The surface of thioredoxin from Thermosphaera aggregans that the binder covers is a mixed one: a strand edge with exposed backbone, a loop carrying a phenylalanine, and a helix that offers both greasy and positively charged side chains. Every structure and every binding effect described here comes from computation, and none has been measured.

Target sequence: MYELNSREEFERALTANELVIIEYYYPGSKESSILSETIKELEKHIDPNIFVCKVNALREDITGEKLSPTPLIRVYYKGAMIFEQKGVFENLDLNVQVLRRGIRSTLASKGVKIRV

Starting binder, a minibinder of 90 residues: DEFEKLEKELEDIYELAKENPADEDQVEKFINFFKQQKKSLEKSYIKQIEKEDDVEFDKAVFKVFSLISDYISELKELKEKIKEKKKKKQ

Predicted structure:
């Protein structure tokens, strides 16, 4: 999974890609590890043109905001956040199923036909 | 409405934990309480998600799940602050 290491890369990920999935991780977090595994499994099922990446949530200089110490996932469409989920279940298959349902629902509400 | 009631109950318990931080062990007991609520919610949700596809229910579940996750994180920070104060007194 590509890691965003600068504000410029973060902004470019949002502007250069129609749909972006960003994991906001905390180093050394078990929940972040589970979320990373969840996203790797999710990638097997989604449109290959979706840009999937991660950012260290402690890097306020990259994200531009101070985030709670709970790992999260955000989905951006044309630079605007359309989906956010904080935390992660321990069950991997449940996590994947829930993410797919939530992302599909928000895309459907916007008339976006991208496979998730 | 059931999820709103649960949210309020969990909030009341969290506020109690913040107001009465007697020591690291007491804070750890509250952390474990919230971890158990998180596990219970996951178990209940697994059963429900198999029955029907209901996005509004999913949203309600994740709202509570996110609150519990935030409470655990905040209490872990509180535990560390208590630990640091103890070291400075020595």
């Amino acid at each position: 999974m590509y890691e965003l290491n600068s504000r410029e890369e973060f902004e470019r990920a949002l502007t250069a890609n129609e749909l972006v999935i960003i994991e906001y991780y905390y180093p050394g977090s078990k929940e972040s590890s589970i979320l990373s595994e969840t996203i790797k499994e999710l990638e097997k099922h989604i449109d290959p043109n979706i840009f999937v990446c991660k950012v260290n949530a402690l890097r306020e200089d990259i994200t531009g905001e101070k985030l709670s110490p709970t790992p999260l996932i955000r989905v951006y469409y044309k630079g605007a956040m359309i989906f956010e989920q904080k935390g992660v279940f321990e069950n991997l298959d449940l996590n994947v199923q829930v993410l797919r349902r939530g992302i599909r629902s928000t895309l459907a509400s916007k008339g976006v036909k991208i496979r998730v | 409405d059931e999820f709103e009631k649960l949210e309020k109950e969990l909030e009341d318990i969290y506020e109690l934990a913040k107001e009465n931080p007697a020591d690291e062990d007491q804070v750890e007991k509250f952390i474990n309480f919230f971890k158990q609520q998180k596990k219970s919610l996951e178990k209940s949700y697994i059963k429900q998600i198999e029955k029907e596809d209901d996005v509004e229910f999913d949203k309600a579940v994740f709202k509570v799940f996110s609150l519990i996750s935030d409470y655990i994180s905040e209490l872990k920070e509180l535990k560390e602050k208590i630990k640091e104060k103890k070291k400075k007194k020595q």

Two binder helices and the loop between them make the starting interface. On helix 2, Tyr45, Ile46 and Ile49 pack against target Leu94 and its neighbors, Glu42 reaches the backbone of target Glu90 and Asn91, and Lys38 pairs with target Glu31. Asp53 in the loop and Asp58 on helix 3 both form salt bridges with target Arg101. Further along helix 3, Phe62 and Phe65 cover target Phe89, while Asp70 and Ser73 meet target Lys86, Pro69 and Thr70.

Trial 1 introduces the mutation Glu42 to Arg in the starting design. Glu42, on helix 2, packs on target Phe89 and hydrogen-bonds to the backbone of target Glu90 and Asn91. The change is computed to be strongly unfavorable, and the starting design stays the best so far. Arg42 has no reliably modelled position; its longer, positively charged side chain probably cannot replace the glutamate's backbone bonds.

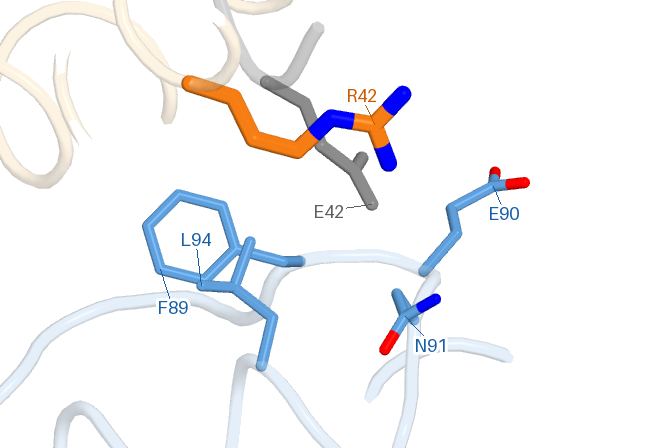
Glu42 to Arg, with the old side chain in gray, the new one in orange and target residues Phe89, Glu90, Asn91 and Leu94 in blue. The close-ups each come from a single predicted structure, whose polar contacts are dashed; some don't hold up in repeat predictions, and the text doesn't count them.

Trial 2 turns to helix 3 with Ser73 to Gly. Ser73 packs on target Pro69 and hydrogen-bonds to target Thr70. The mutation is computed to be neutral, so the starting design is kept. Gly73 holds no lasting contact with the target, which suggests that the small serine contributes little here.

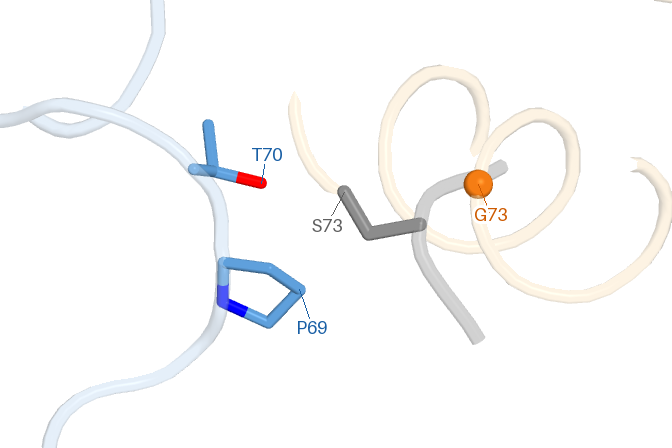
Ser73 to Gly, near target residues Pro69 and Thr70.

In trial 3 the mutation is Phe62 to Tyr. Phe62 sits mid-helix 3 against target Gln85, Phe89 and Val98. This too is computed to be neutral, and the best design so far does not change. Tyr62 hydrogen-bonds to the backbone of target Glu84 and Gln85 and packs on both, but no longer on Phe89 or Val98; the polar gain may simply offset the lost greasy contact.

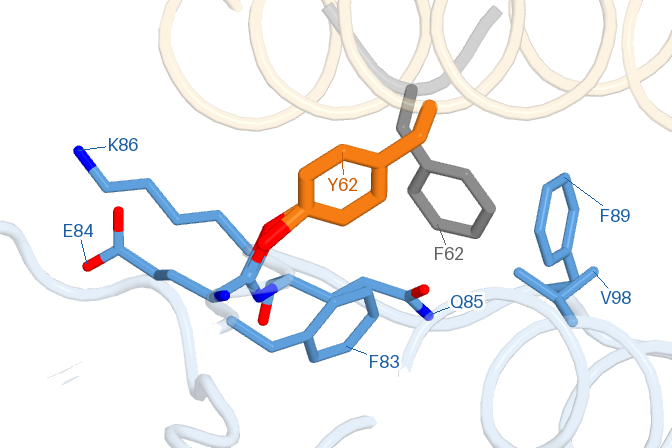
Phe62 to Tyr, with target residues Phe83, Glu84, Gln85, Lys86, Phe89 and Val98.

Trial 4 returns to position 42 with Glu42 to Asp, which keeps the negative charge but shortens the side chain that reaches the backbone of target Glu90 and Asn91. It is computed to be unfavorable and is not carried forward. Asp42 has no dependable modelled placement, perhaps because it is too short to make the same bonds.

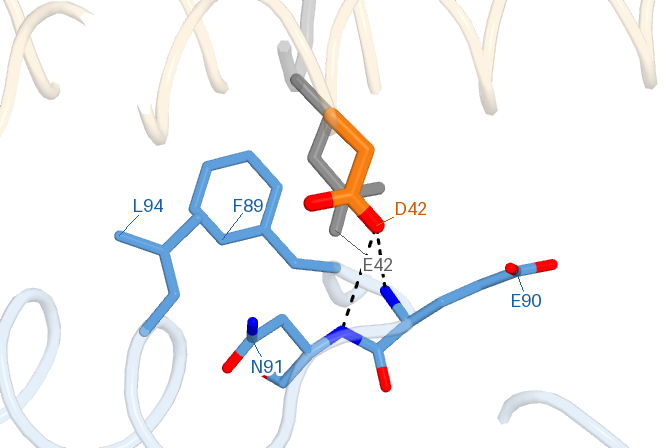
Glu42 to Asp, with target residues Phe89, Glu90, Asn91 and Leu94.

Trial 5 changes the loop: Asp53 to Asn, at the residue that forms a salt bridge with target Arg101. The effect is computed to be neutral, and the starting design remains the best so far. Asn53 still hydrogen-bonds to Arg101, so a polar partner may be enough at this spot.

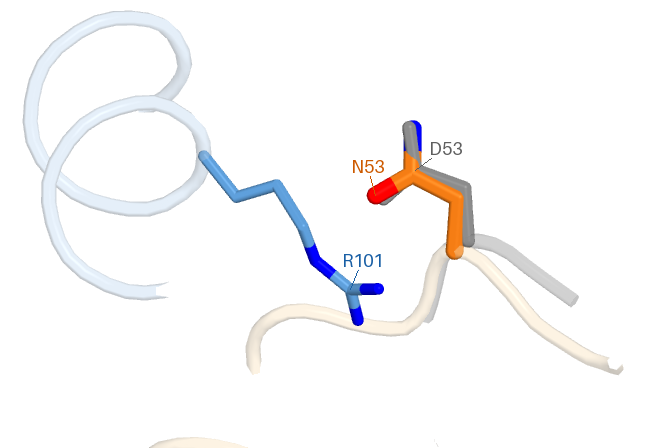
Asp53 to Asn, with target residue Arg101.

Trial 6 tests the other aspartate that pairs with target Arg101, through Asp58 to Trp at the start of helix 3. The mutation is computed to be unfavorable and is dropped. Trp58 is not placed with confidence; a large, uncharged ring cannot form the salt bridge that aspartate does.

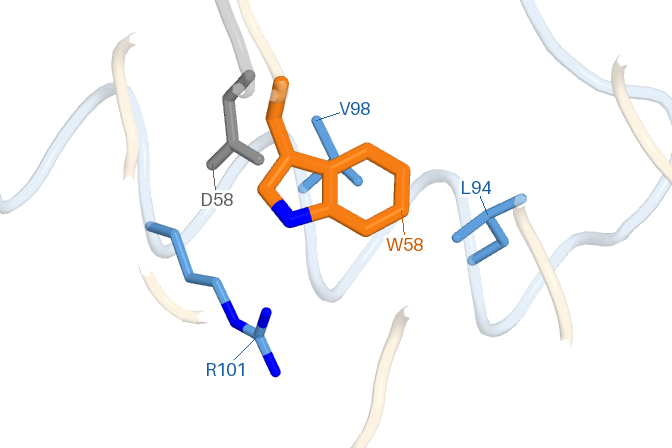
Asp58 to Trp, with target residues Leu94, Val98 and Arg101.

Trial 7 places a small polar residue where trial 3 has tyrosine: Phe62 to Asn, again giving up the packing on target Gln85, Phe89 and Val98. Here the change is computed to be favorable, and the design with Asn62 becomes the best so far. Asn62 hydrogen-bonds to the backbone of target Glu84. Its small size and polarity may suit the strand edge, though the bond alone cannot be the explanation, since Tyr62 makes it too.

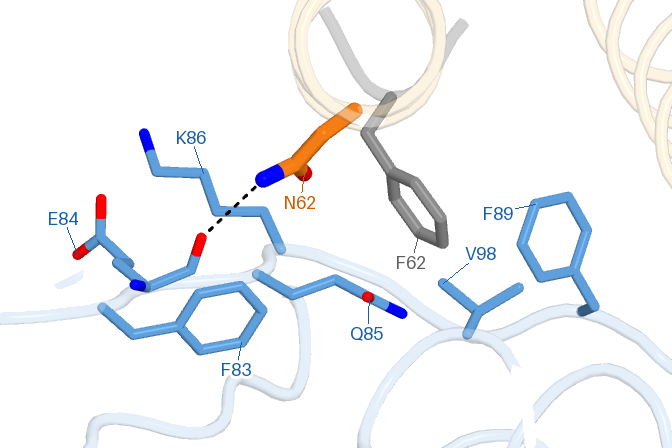
Phe62 to Asn, with target residues Phe83, Glu84, Gln85, Lys86, Phe89 and Val98.

Trial 8, built on the Asn62 design, is Asp58 to Tyr, again at the salt bridge with target Arg101. It is computed to be strongly unfavorable, and the Asn62 design stands. The modelled position of Tyr58 is unreliable; like tryptophan, tyrosine lacks the negative charge that Arg101 can pair with.

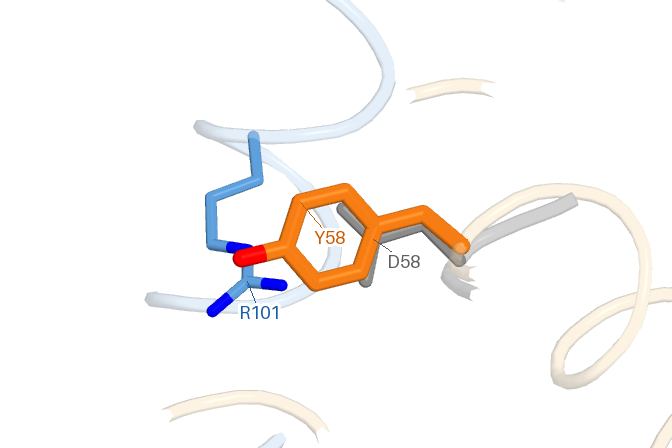
Asp58 to Tyr, with the variant laid onto the earlier design's pose and target residue Arg101 shown.

Trial 9 moves along helix 3 to Asp70 to Phe. In the current best design, Asp70 packs on target Lys86 and forms a salt bridge with it. The mutation is computed to be unfavorable and is not kept. Phe70 only grazes target Ser68, and Asn62 loses its bond to the backbone of target Glu84. An uncharged ring probably makes a poor partner for the lysine.

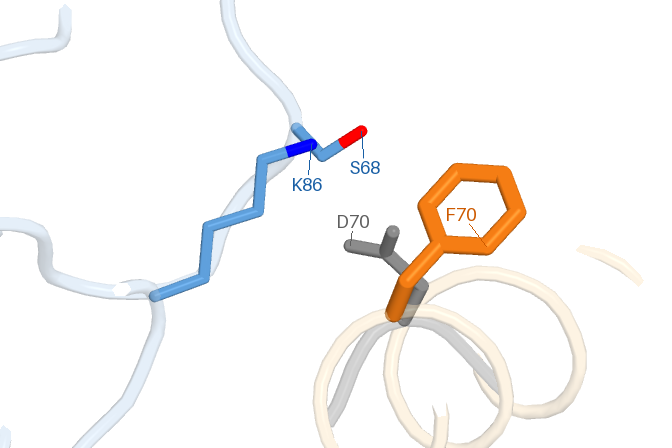
Asp70 to Phe, with target residues Ser68 and Lys86.

Trial 10 reverses the charge at position 58, with Asp58 to Arg facing target Arg101. Surprisingly, this is computed to be neutral, and the best design so far is unchanged. Arg58 has no lasting target contact, and the binder settles in a different pose, so the contacts do not explain the result.

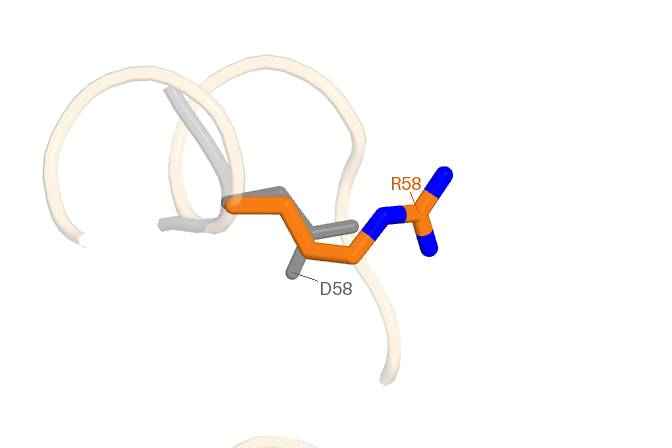
Asp58 to Arg, with the old binder laid onto the new pose and no target residue close enough to be drawn.

Trial 11 combines two mutations, Tyr45 to Val on helix 2 and Ser66 to Tyr on helix 3. Tyr45 packs on target Phe89, Leu94 and Val98, while Ser66 makes only slight contact with target Lys86. Together they are computed to be strongly unfavorable, and the pair is discarded. Neither new side chain is confidently placed. Losing the broad aromatic ring of Tyr45 may matter, but the two effects cannot be separated.

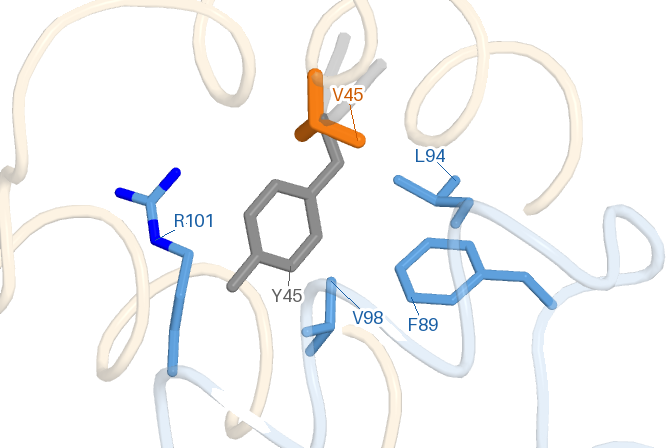
Tyr45 to Val, with target residues Phe89, Leu94, Val98 and Arg101.

Trial 12 repeats Glu42 to Asp, now alongside Asn62. Glu42 here packs on target Phe89, Glu90 and Leu94 and keeps its bonds to the backbone of Glu90 and Asn91. The mutation is computed to be strongly unfavorable, and glutamate stays. Asp42 again lacks a trustworthy position, in keeping with a side chain that is too short.

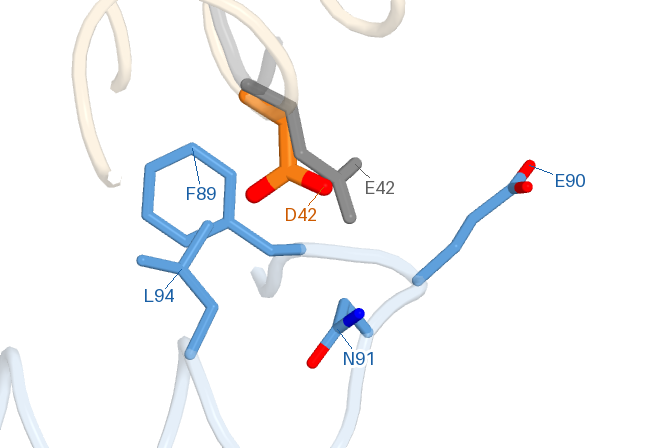
Glu42 to Asp, with the variant laid onto the earlier design's pose and target residues Phe89, Glu90, Asn91 and Leu94 shown.

Trial 13 alters a helix 3 residue with no lasting target contact: Glu74 to Phe. The result is computed to be favorable, and the design with Asn62 and Phe74 is now the best so far. Phe74 packs on target Ser68 and Pro69, Asp70 gains hydrogen bonds to target Ser68 and Thr70, and Ser73 bonds to Thr70. A greasy ring against proline is a plausible source of the gain.

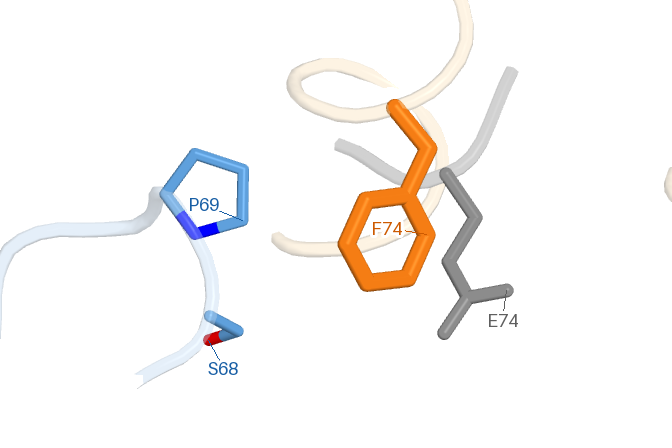
Glu74 to Phe, with target residues Ser68 and Pro69.

In trial 14, Asp58 to Asn keeps the shape of the residue bridging to target Arg101 but removes its charge. It is computed to be unfavorable, so aspartate is retained. Asn58 scarcely meets Arg101, and the salt bridge from Asp53 to Arg101 disappears as well, as do the backbone bonds from Glu42 to target Glu90 and from Asn62 to target Glu84. The missing charge is the likely cause.

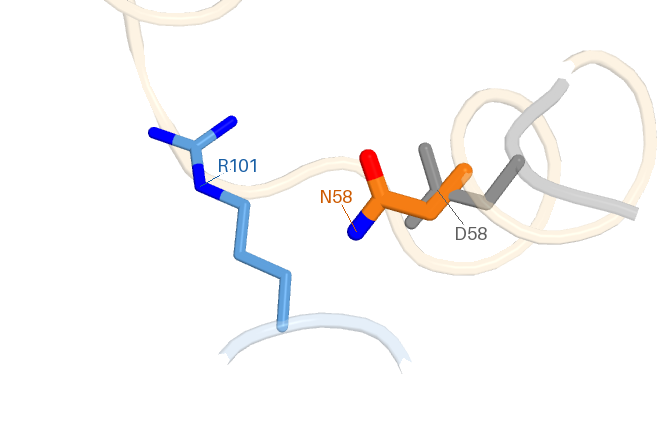
Asp58 to Asn, with target residue Arg101.

Trial 15 is Asp70 to Lys. Asp70 now hydrogen-bonds to target Ser68 and Thr70 as well as forming its salt bridge with target Lys86. The swap is computed to be strongly unfavorable and goes no further. Lys70 finds no steady contact, and Phe74 loses its packing on target Pro69. Two positive charges facing each other would be expected to repel.

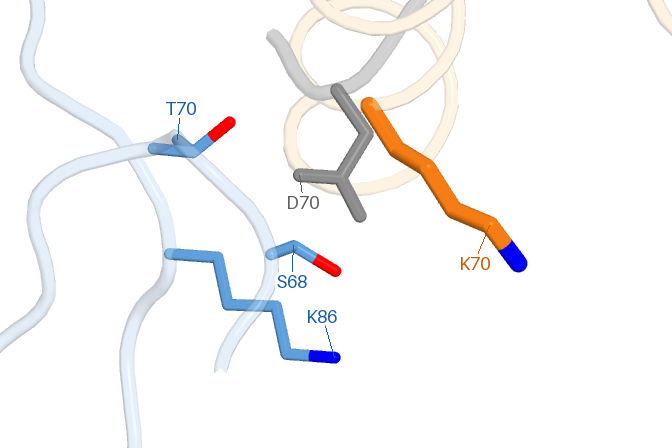
Asp70 to Lys, with target residues Ser68, Thr70 and Lys86.

Trial 16 makes the mildest change at position 42, Glu42 to Gln, which keeps the length but not the charge. Even this is computed to be unfavorable, and glutamate remains. Gln42 still packs on target Phe89 and Leu94 and bonds to the backbone of target Glu90, but not to that of Asn91; the lost charge may weaken this contact.

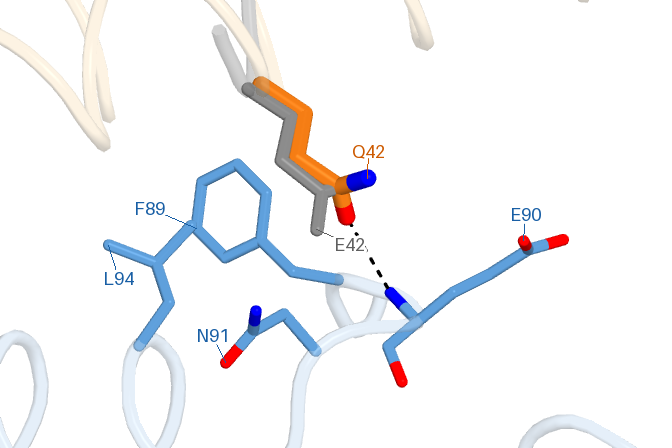
Glu42 to Gln, with target residues Phe89, Glu90, Asn91 and Leu94.

Trial 17 pairs Asp70 to Glu with Ser73 to Gly. Asp70 contacts target Ser68, Thr70 and Lys86; Ser73 packs on target Pro69 and bonds to Thr70. The pair is computed to be favorable and is carried forward. Glu70 keeps the salt bridge with Lys86 and the bond to Ser68, and also packs on both, while Gly73 hardly meets Pro69. Binder Ser69 gains a hydrogen bond to the backbone of Lys86. The longer acid may suit the lysine better, but the trial does not separate the two mutations.

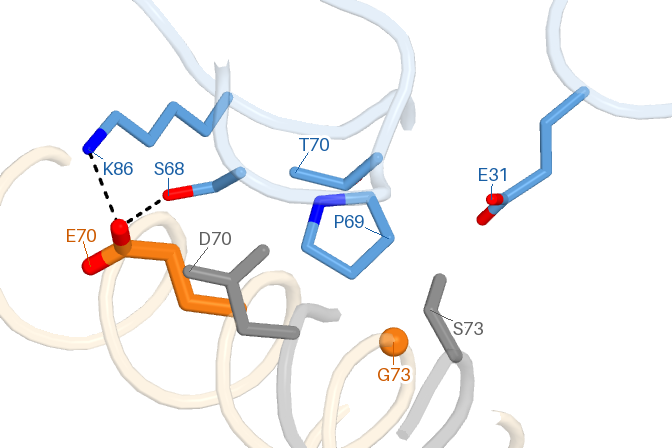
Asp70 to Glu and Ser73 to Gly, with target residues Glu31, Ser68, Pro69, Thr70 and Lys86.

The best design overall is therefore the one from trial 17, carrying Asn62, Glu70, Gly73 and Phe74. Relative to the start, it is computed to be strongly favorable.

Final binder: DEFEKLEKELEDIYELAKENPADEDQVEKFINFFKQQKKSLEKSYIKQIEKEDDVEFDKAVNKVFSLISEYIGFLKELKEKIKEKKKKKQ

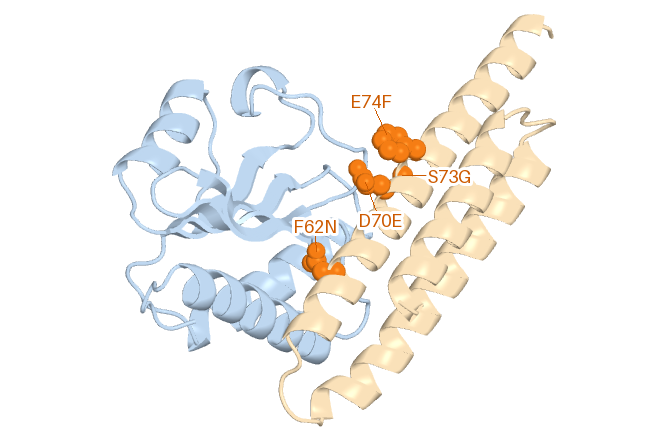
The whole final complex, with the target in pale blue, the binder in pale orange and the side chains that differ from the start as orange spheres.

For this target, the predictions favor a binder that matches each patch with its own chemistry. Position 42 needs glutamate: arginine, aspartate and glutamine are all predicted to be worse beside the backbone of target Glu90 and Asn91. Position 58 favors aspartate facing target Arg101; asparagine and the large aromatics are unfavorable, and arginine is neutral only in a different pose. Position 53, which meets the same arginine, appears to tolerate asparagine.

Against the strand edge, position 62 favors small, polar asparagine over phenylalanine, with tyrosine no better than phenylalanine. Position 70 calls for an acid near target Lys86, and both phenylalanine and lysine are best avoided; glutamate may improve on aspartate, though it is tested only together with Gly73. Glycine at 73 is neutral by itself in the starting design. Position 74 favors phenylalanine against target Ser68 and Pro69. Tyr45, Ile46 and Ile49 supply the greasy contact with target Leu94, but the isoleucines are never varied, and Tyr45 changes only together with Ser66, so their individual importance remains an inference.